Biochemist: The target is a DUF4139 domain-containing protein from Candidatus Hydrogenedentes bacterium ADurb.Bin179: MRLTLGKAFDVVGDRTQDDYKALGPNSHESAFTIVVRNRKDTAIKVDVVEPMPGDWTVLEESSPHVKKDARTAIFTLDVPADGEVKLSYRVRVKS

The starting antibody Fv is: VH: EVQLVQSGAEVKKPGASVKVSCKASGYTFTSFAMYWVRQAPGQGLEWIGEIYPRILYTNFNEKFKSRATLTVDTSTSTAYLELSSLRSEDTAVYYCARGLADHYWGQGTLVTVSS VL: DIQMTQSPSSLSASVGDRVTITCKASQNVYKSLAWFQQKPGKAPKGLIRSASTLLSGVPSRFSGSGSGTDFTLTISSLQPEDFATYYCQQEREEQRTFGQGTKVEIK

Computed backbone of the complex, before any changes:
């Protein structure tokens, strides 16, 4: 079963910005942690769709992304039954 | 299953250079920064620098910036620290570490600088 | 550079004690603060990231709190394997600085 985060009642995500560093007037880095909780009794795949403004590069990621388009990255997580998984990533953006 | 395996101990004379390797396994090498930290005998931890293998970006402790070089070989999933113009106070255990979610550390490499 | 100051530099405690170690930053580091444990002759081991997030495999007796400049590592019930040196590290600035360490010794 494959779901998009936020489309199922019993699959919940908490998004936290861990860090922000201004590198210049048109450049910054941001780091995020998304905790995805699966309240179902079966393991699932969850797509986490993340907005990506400007010219972006993922510097670190605990799970791989695919570039959906110029402004969107998708991270796919395997979340065990009645479990949770943490996604962490750091992205550099130039506007 | 994540492992960081470092090269063996080194003995160097003042003024020489040393190159420590850190071979990574059990994860996608380019997905994580590699940090370098050292610890002189009986002392605390000192951050040397970091490298982001995906874009080859490096960042250094200013103390080491003129003498340290960080490189990677993505084909072998190996990171390298080279420290030049060695002094006796550079005697320390040198560690590589993977950051982000969980901090995994190599076993350490003792570098001894003596006449 | 952001200076990280740990208190105390060392402490003596018994098995079962509640142990509290503090770390103060000279500037706001938000929640970009990690805690590490190191036993003699061993590499450091990560305990906590982002001030309060427990890393995988770390016992639940460890907890972290704080934000900004004041941070605390707490061991709720000290165990024999917890006698070690503990370090905080700020990850906010590019000059990722460590505290000087806090040695926890058996009483």
């Amino acid at each position: 079963m494959r779901l998009t985060l936020g489309k199922a009642f019993d699959v919940v995500g908490d998004r936290t910005q861990d860090d922000y560093k201004a590198l210049g007037p048109n450049s910054h880095e941001s780091a995020f942690t998304i905790v995805v909780r699966n309240r179902k009794d079966t393991a699932i795949k969850v797509d986490v769709v993340e907005p990506m403004p400007g010219d972006w590069t993922v510097l670190e990621e605990s799970s791989p992304h695919v570039k959906k388009d110029a402004r969107t990255a998708i991270f796919t997580l395997d979340v065990p039954a009645d479990g949770e998984v943490k996604l962490s990533y750091r992205v550099r953006v130039k506007s | 299953e994540v492992q960081l395996v470092q090269s063996g101990a080194e003995v160097k004379k003042p003024g020489a250079s040393v190159k420590v390797s850190c071979k990574a396994s059990g994860y996608t090498f380019t997905s994580f920064a590699m940090y370098w930290v050292r610890q002189a005998p009986g002392q605390g931890l000192e951050w040397i620098g970091e490298i982001y293998p995906r874009i080859l970006y490096t960042n250094f402790n200013e103390k080491f910036k003129s003498r340290a070089t960080l490189t990677v070989d993505t084909s072998t999933s190996t990171a390298y620290l080279e420290l030049s113009s060695l002094r006796s106070e550079d005697t320390a255990v040198y560690y590589c570490a993977r950051g982000l979610a969980d901090h995994y550390w190599g076993q350490g490499t003792l570098v001894t600088v003596s006449s | 550079d952001i200076q990280m100051t740990q208190s105390p530099s060392s402490l003596s405690a018994s098995v079962g004690d509640r142990v509290t170690i503090t770390c103060k930053a000279s500037q706001n580091v938000y929640k970009s603060l990690a805690w590490f444990q190191q036993k003699p002759g061993k590499a450091p081991k990560g305990l906590i990231r982002s001030a309060s997030t427990l890393l995988s495999g770390v016992p639940s007796r460890f907890s972290g709190s704080g934000s900004g400049t004041d941070f605390t590592l707490t061991i709720s019930s000290l165990q024999p394997e917890d006698f070690a040196t503990y370090y905080c590290q700020q990850e906010r600035e590019e000059q990722r600085t460590f505290g000087q360490g806090t040695k926890v010794e058996i009483k």

Where do they meet?

Structural biologist: Mostly along target strands. The heavy chain covers target Val58 to Ser62, and the light chain lies around target Asp18 to Lys21. All structures and outcomes here are computed, not measured. Numbering is sequential along each chain.

Biochemist: What do heavy-chain Phe32→Tyr and His103→Ser do?

Structural biologist: Phe32 rests against target Ser62, while His103 has no consistent partner. The pair ranks far worse, with no reliable placement on the target to explain why. The parent sequence stays.

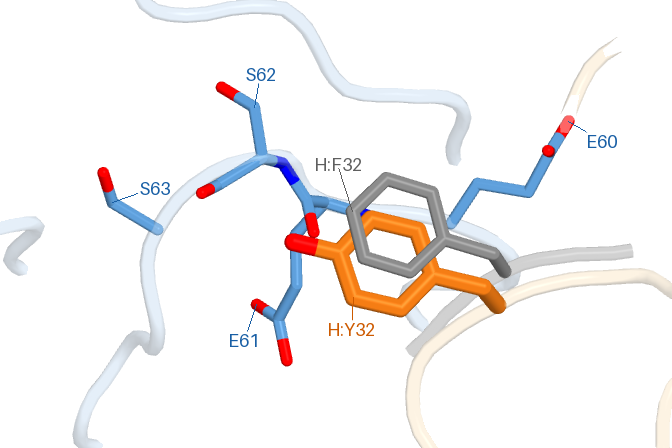
Heavy-chain Phe32→Tyr is overlaid on the parent pose near target Glu60 to Ser63, with old side chain gray, new orange and target blue. The close-ups each come from a single predicted structure, whose polar contacts are dashed; the text goes by what most predictions agree on, which may be fewer bonds.

Biochemist: And light-chain Arg92→Gly with Glu94→Val?

Structural biologist: Arg92 lies against target Tyr20 and hydrogen-bonds to its backbone; Glu94 grazes target Lys21 and Leu23. This step is predicted to strengthen binding and is carried forward. Gly92 makes a backbone-to-backbone hydrogen bond with target Ala22, while Val94 remains peripheral. Light-chain Tyr30 and Ser32 now reach target Tyr20, perhaps because removing arginine makes room.

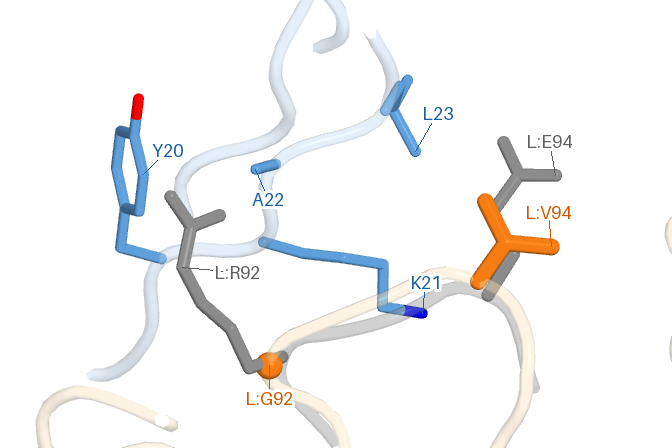
Light-chain Arg92→Gly and Glu94→Val appear in the new pose beside target Tyr20 to Leu23.

Biochemist: What about heavy-chain Ile55→Tyr with light-chain Val94→Glu?

Structural biologist: Ile55 touches target Thr57 and Leu59; Val94 skims target Lys21 to Leu23. The result ranks better and becomes the parent sequence. Tyr55 keeps isoleucine's contacts and hydrogen-bonds to the target Val58 backbone, which heavy-chain Arg54 releases. The restored Glu94 leans on target Leu23. Tyrosine plausibly suits this strand by offering both a broad ring and a polar group, though either replacement may contribute.

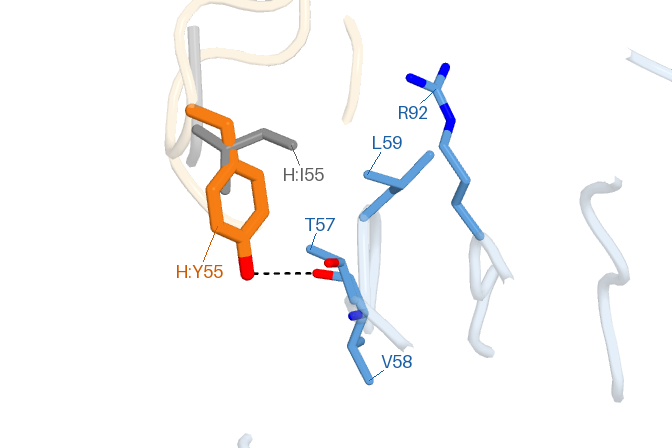
Heavy-chain Ile55→Tyr is shown with target Thr57, Val58 and Leu59.

Biochemist: Heavy-chain Ala101→Gly with light-chain Glu91→Thr?

Structural biologist: Ala101 brushes target Ser88, and Glu91 sits near the similarly negative target Asp19. This variant ranks far worse and is dropped. No dependable complex emerges; glycine might loosen the heavy-chain loop, but the effects are not separated.

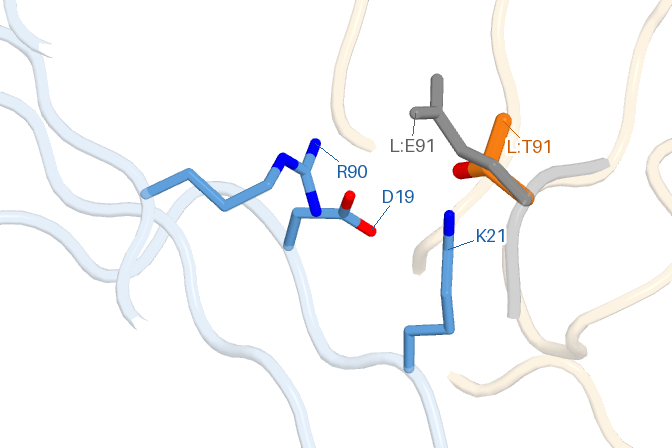
Light-chain Glu91→Thr is overlaid on the parent pose near target Asp19 and Lys21.

Biochemist: Heavy-chain Phe32→Tyr with light-chain Arg96→Glu?

Structural biologist: Phe32 contacts target Glu61 and Ser62, while Arg96 faces the positive target Lys21 and Arg90. A much weaker binder is expected, and its position is uncertain. Both steps containing Tyr32 fare badly, casting suspicion on the added hydroxyl.

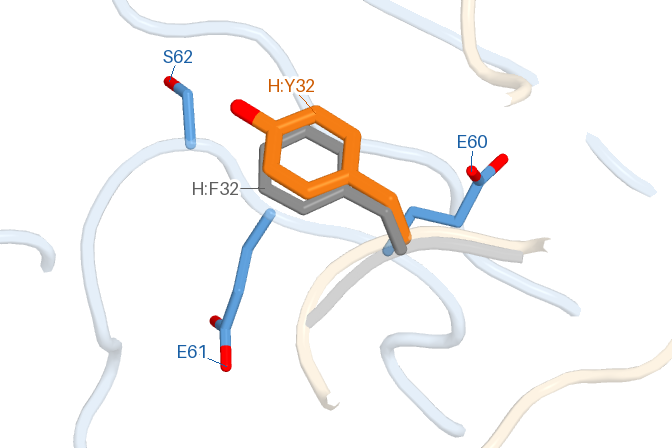
Heavy-chain Phe32→Tyr is overlaid on the parent pose near target Glu60 to Ser62.

Biochemist: How do light-chain Tyr30→Asp and Glu91→His fare?

Structural biologist: Tyr30 lies against target Tyr20, and Glu91 neighbours target Asp19. The pair ranks far worse. The antibody sits differently, with His91 against target Asp41 and Asp30 unengaged. Trading a ring for a carboxylate near an acidic stretch may disfavor the original arrangement.

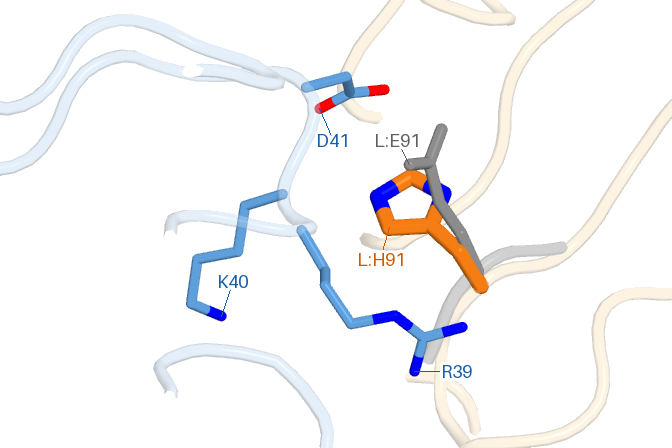
Light-chain Glu91→His appears in the new pose beside target Arg39 to Asp41.

Biochemist: Heavy-chain Tyr55→Asp with light-chain Glu93→Leu?

Structural biologist: Tyr55 covers target Thr57 to Leu59; Glu93 only grazes target Lys21 and Ala22. Predicted binding weakens greatly. The antibody shifts, Asp55 pairing with target Arg92 and Leu93 reaching target Asp19, Glu29, Ser30 and Arg90. These gains apparently cannot replace the tyrosine's contacts and the lost bond from light-chain Ser32 to target Tyr20.

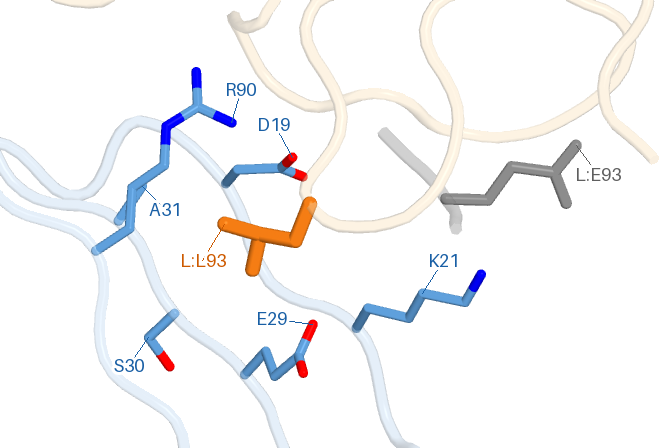
Light-chain Glu93→Leu appears in the new pose among target Asp19, Glu29, Ser30 and Arg90.

Biochemist: And heavy-chain Phe32→Asp with Glu50→Arg?

Structural biologist: Phe32 meets target Glu61 and Ser62, and Glu50 just reaches target Lys21. This ranks far worse, without a trustworthy structure. Repulsion is plausible at both places: aspartate beside target Glu61, and arginine beside target Lys21.

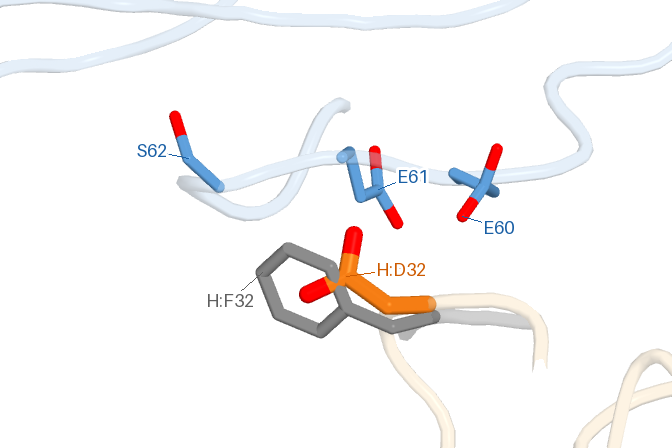
Heavy-chain Phe32→Asp is overlaid on the parent pose near target Glu60 to Ser62.

Biochemist: Heavy-chain Tyr52→Met and Leu100→Met?

Structural biologist: Tyr52 rests on target Leu59 and Glu60; Leu100 nestles among target Glu60, Glu61, Ser88 and Tyr89. The replacements are predicted to weaken binding sharply, leaving the placement unresolved. Flexible methionine may be a poor substitute for a ring or a branched side chain.

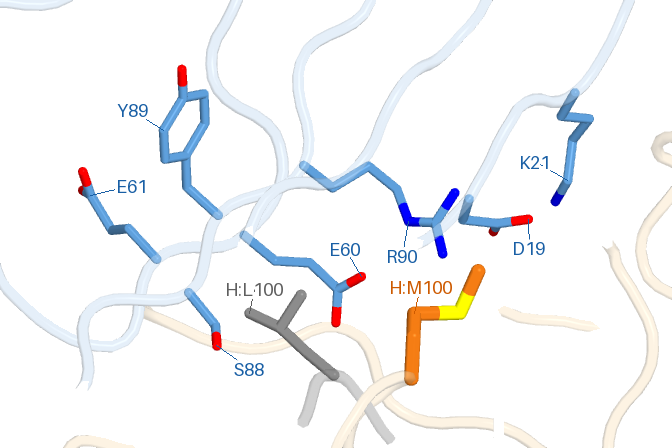
Heavy-chain Leu100→Met is overlaid on the parent pose near target Glu60, Glu61, Ser88 and Tyr89.

Biochemist: What of heavy-chain Tyr52→Arg with Tyr55→Trp?

Structural biologist: Together these tyrosines span target Thr57 to Glu60. The variant ranks far worse and cannot be placed reliably. Arginine may be repelled by target Arg90, or tryptophan may be too bulky.

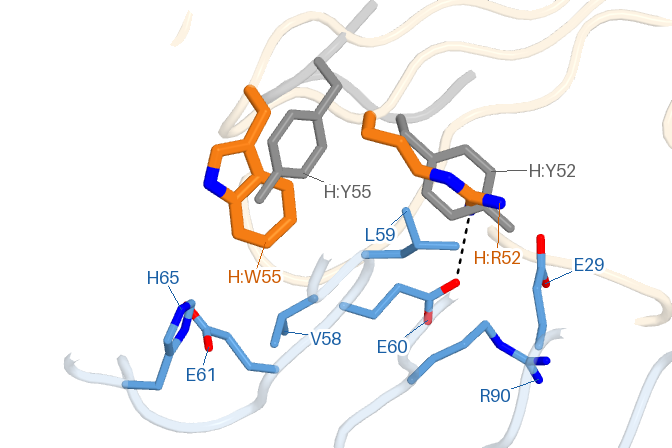
Heavy-chain Tyr52→Arg and Tyr55→Trp are shown with target Val58 to Glu61 and Arg90.

Biochemist: Heavy-chain Phe32→Ala with light-chain Ser50→Arg?

Structural biologist: Phe32 touches target Glu61 and Ser62; Ser50 hydrogen-bonds to the target Asp18 backbone. This is expected to be a far weaker binder, with no settled geometry. Every Phe32 replacement so far accompanies a large loss, suggesting the plain ring matters, although none occurs alone.

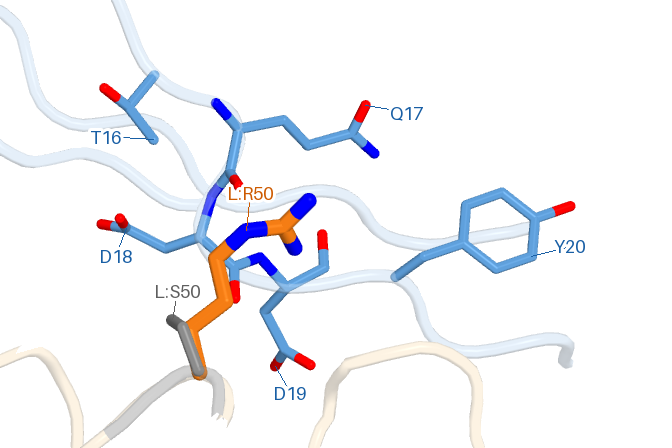
Light-chain Ser50→Arg is overlaid on the parent pose near target Thr16 to Tyr20.

Biochemist: Light-chain Glu91→Thr with Arg96→Glu?

Structural biologist: Each old residue faces its own charge: Glu91 near target Asp19, Arg96 near target Lys21 and Arg90. The pair ranks better and becomes the parent sequence. Thr91 hydrogen-bonds to target Asp19, and Glu96 forms a salt bridge with target Lys21, probably turning repulsion into attraction. Light-chain Ser56 gains a bond to target Lys86, while light-chain Ser50 switches its backbone partner from target Asp18 to Gln17. The earlier losses involving these replacements may therefore stem from heavy-chain Gly101 and Tyr32, unless Thr91 and Glu96 need each other.

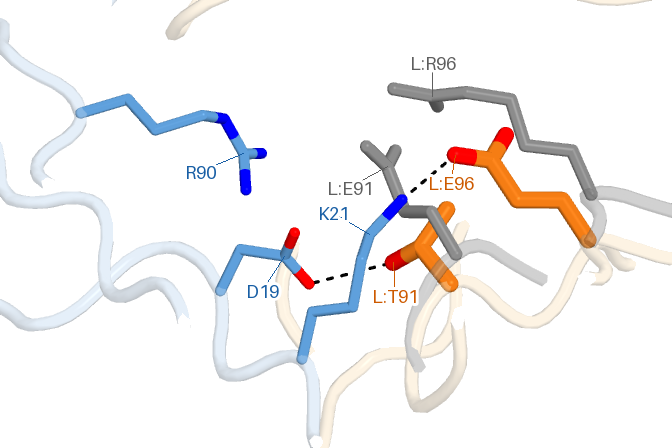
Light-chain Glu91→Thr and Arg96→Glu are shown with target Asp19, Lys21 and Arg90.

Biochemist: Heavy-chain Tyr52→Phe with light-chain Gly92→Phe?

Structural biologist: Tyr52 contacts target Leu59, Glu60 and Arg90; Gly92 bonds to the target Ala22 backbone. The step ranks far worse. Phe52 loses the Arg90 contact. Phe92 keeps the backbone bond but covers target Tyr20 and Ala22, which light-chain Tyr30 gives up, and light-chain Ser32 releases target Asp19. Crowding, the missing hydroxyl, or both could be responsible.

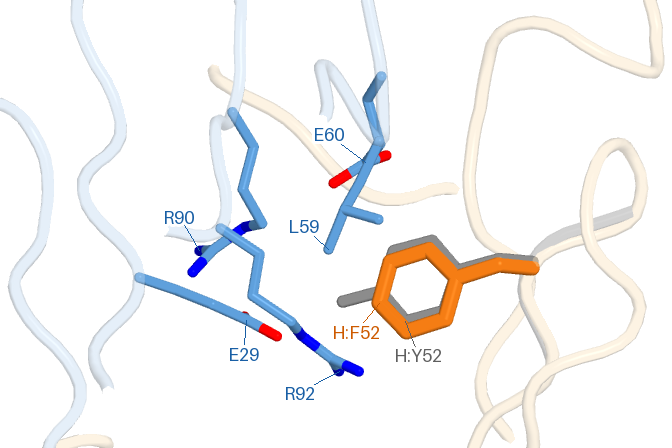
Heavy-chain Tyr52→Phe is shown with target Leu59, Glu60 and Arg90.

Biochemist: And heavy-chain Ala101→Tyr with light-chain Ser32→Thr?

Structural biologist: Ala101 skims target Asp18, Thr33 and Ser88; Ser32 hydrogen-bonds to target Asp19 and the Tyr20 backbone. Weaker binding is predicted. Tyr101 gains a bond to target Lys86, but Thr32 loses the one to Asp19, and neighbouring light-chain contacts rearrange. The added bulk may disturb a close fit.

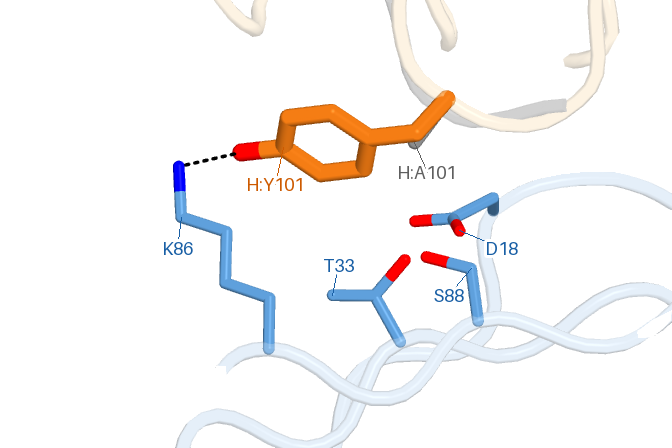
Heavy-chain Ala101→Tyr is shown with target Asp18, Thr33, Lys86 and Ser88.

Biochemist: Heavy-chain Leu100→Pro with light-chain Arg49→Gly?

Structural biologist: Leu100 spans the target strands bearing Glu60 and Ser88, while the framework residue Arg49 forms a salt bridge with target Asp18. This ranks far worse. Pro100 hardly reaches the target, Gly49 has no partner, and heavy-chain Ser31 to Ala33 lose packing. Each chain seems to lose an anchor.

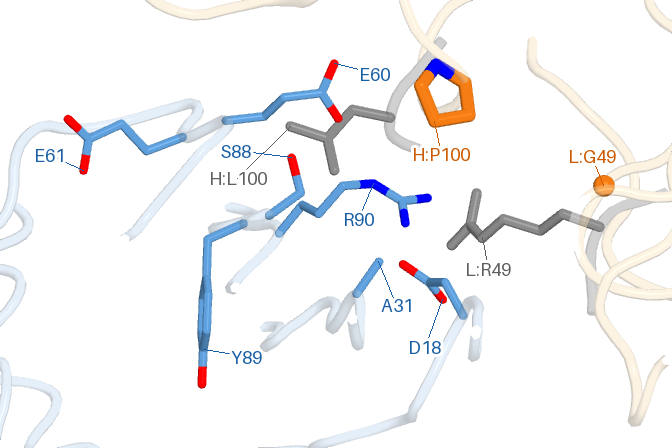
Heavy-chain Leu100→Pro and light-chain Arg49→Gly are shown with target Asp18, Glu60 and Ser88 to Arg90.

Biochemist: Heavy-chain Leu100→Phe with light-chain Tyr30→Gly?

Structural biologist: Leu100 sits across those same strands, and Tyr30 touches target Tyr20 and Ala22. The variant is expected to be a weaker binder. Phe100 retains most contacts, exchanging target Glu61 for Arg90, but Gly30 makes no lasting contact. Losing the tyrosine ring may be the cost, though phenylalanine could also contribute.

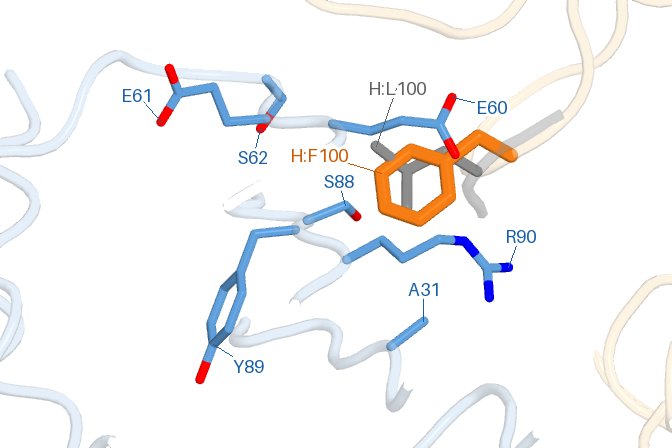
Heavy-chain Leu100→Phe is shown with target Glu60, Glu61 and Ser88 to Arg90.

Biochemist: Which design ranks best overall?

Structural biologist: The one carrying heavy-chain Ile55→Tyr and light-chain Glu91→Thr, Arg92→Gly and Arg96→Glu. It ranks far better than the start, with a confidently predicted interface: VH: EVQLVQSGAEVKKPGASVKVSCKASGYTFTSFAMYWVRQAPGQGLEWIGEIYPRYLYTNFNEKFKSRATLTVDTSTSTAYLELSSLRSEDTAVYYCARGLADHYWGQGTLVTVSS VL: DIQMTQSPSSLSASVGDRVTITCKASQNVYKSLAWFQQKPGKAPKGLIRSASTLLSGVPSRFSGSGSGTDFTLTISSLQPEDFATYYCQQTGEEQETFGQGTKVEIK

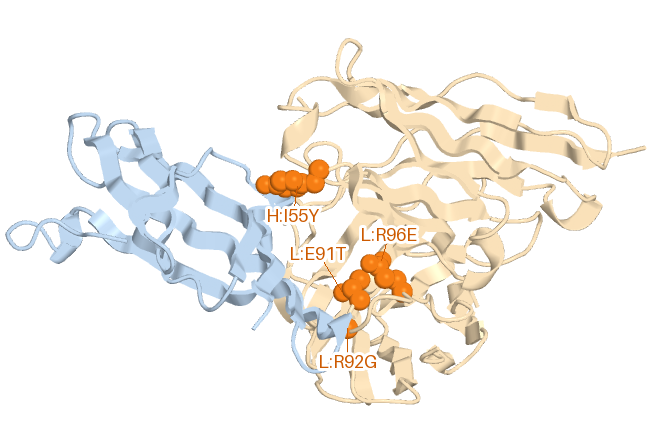
The whole final complex shows the target pale blue, the antibody pale orange and the changed side chains as orange spheres.

Biochemist: So what does this target want?

Structural biologist: Around target Thr57 to Ser62, the predictions favor aromatic and hydrophobic packing from heavy-chain Phe32, Tyr52, Tyr55 and Leu100, with alanine kept at heavy-chain 101.

Along target Asp18 to Ala22, they favor matched charges and small hydrogen-bonding residues. Light-chain Arg49 meets target Asp18, light-chain Ser32 and Thr91 meet target Asp19, and light-chain Glu96 and heavy-chain Glu50 meet target Lys21. Light-chain Gly92 bonds to the target backbone and appears to leave room for light-chain Tyr30.

They disfavor facing like charges, stripping those rings or the leucine, and enlarging the small residues. Since the replacements come in pairs, each single-position preference remains an inference.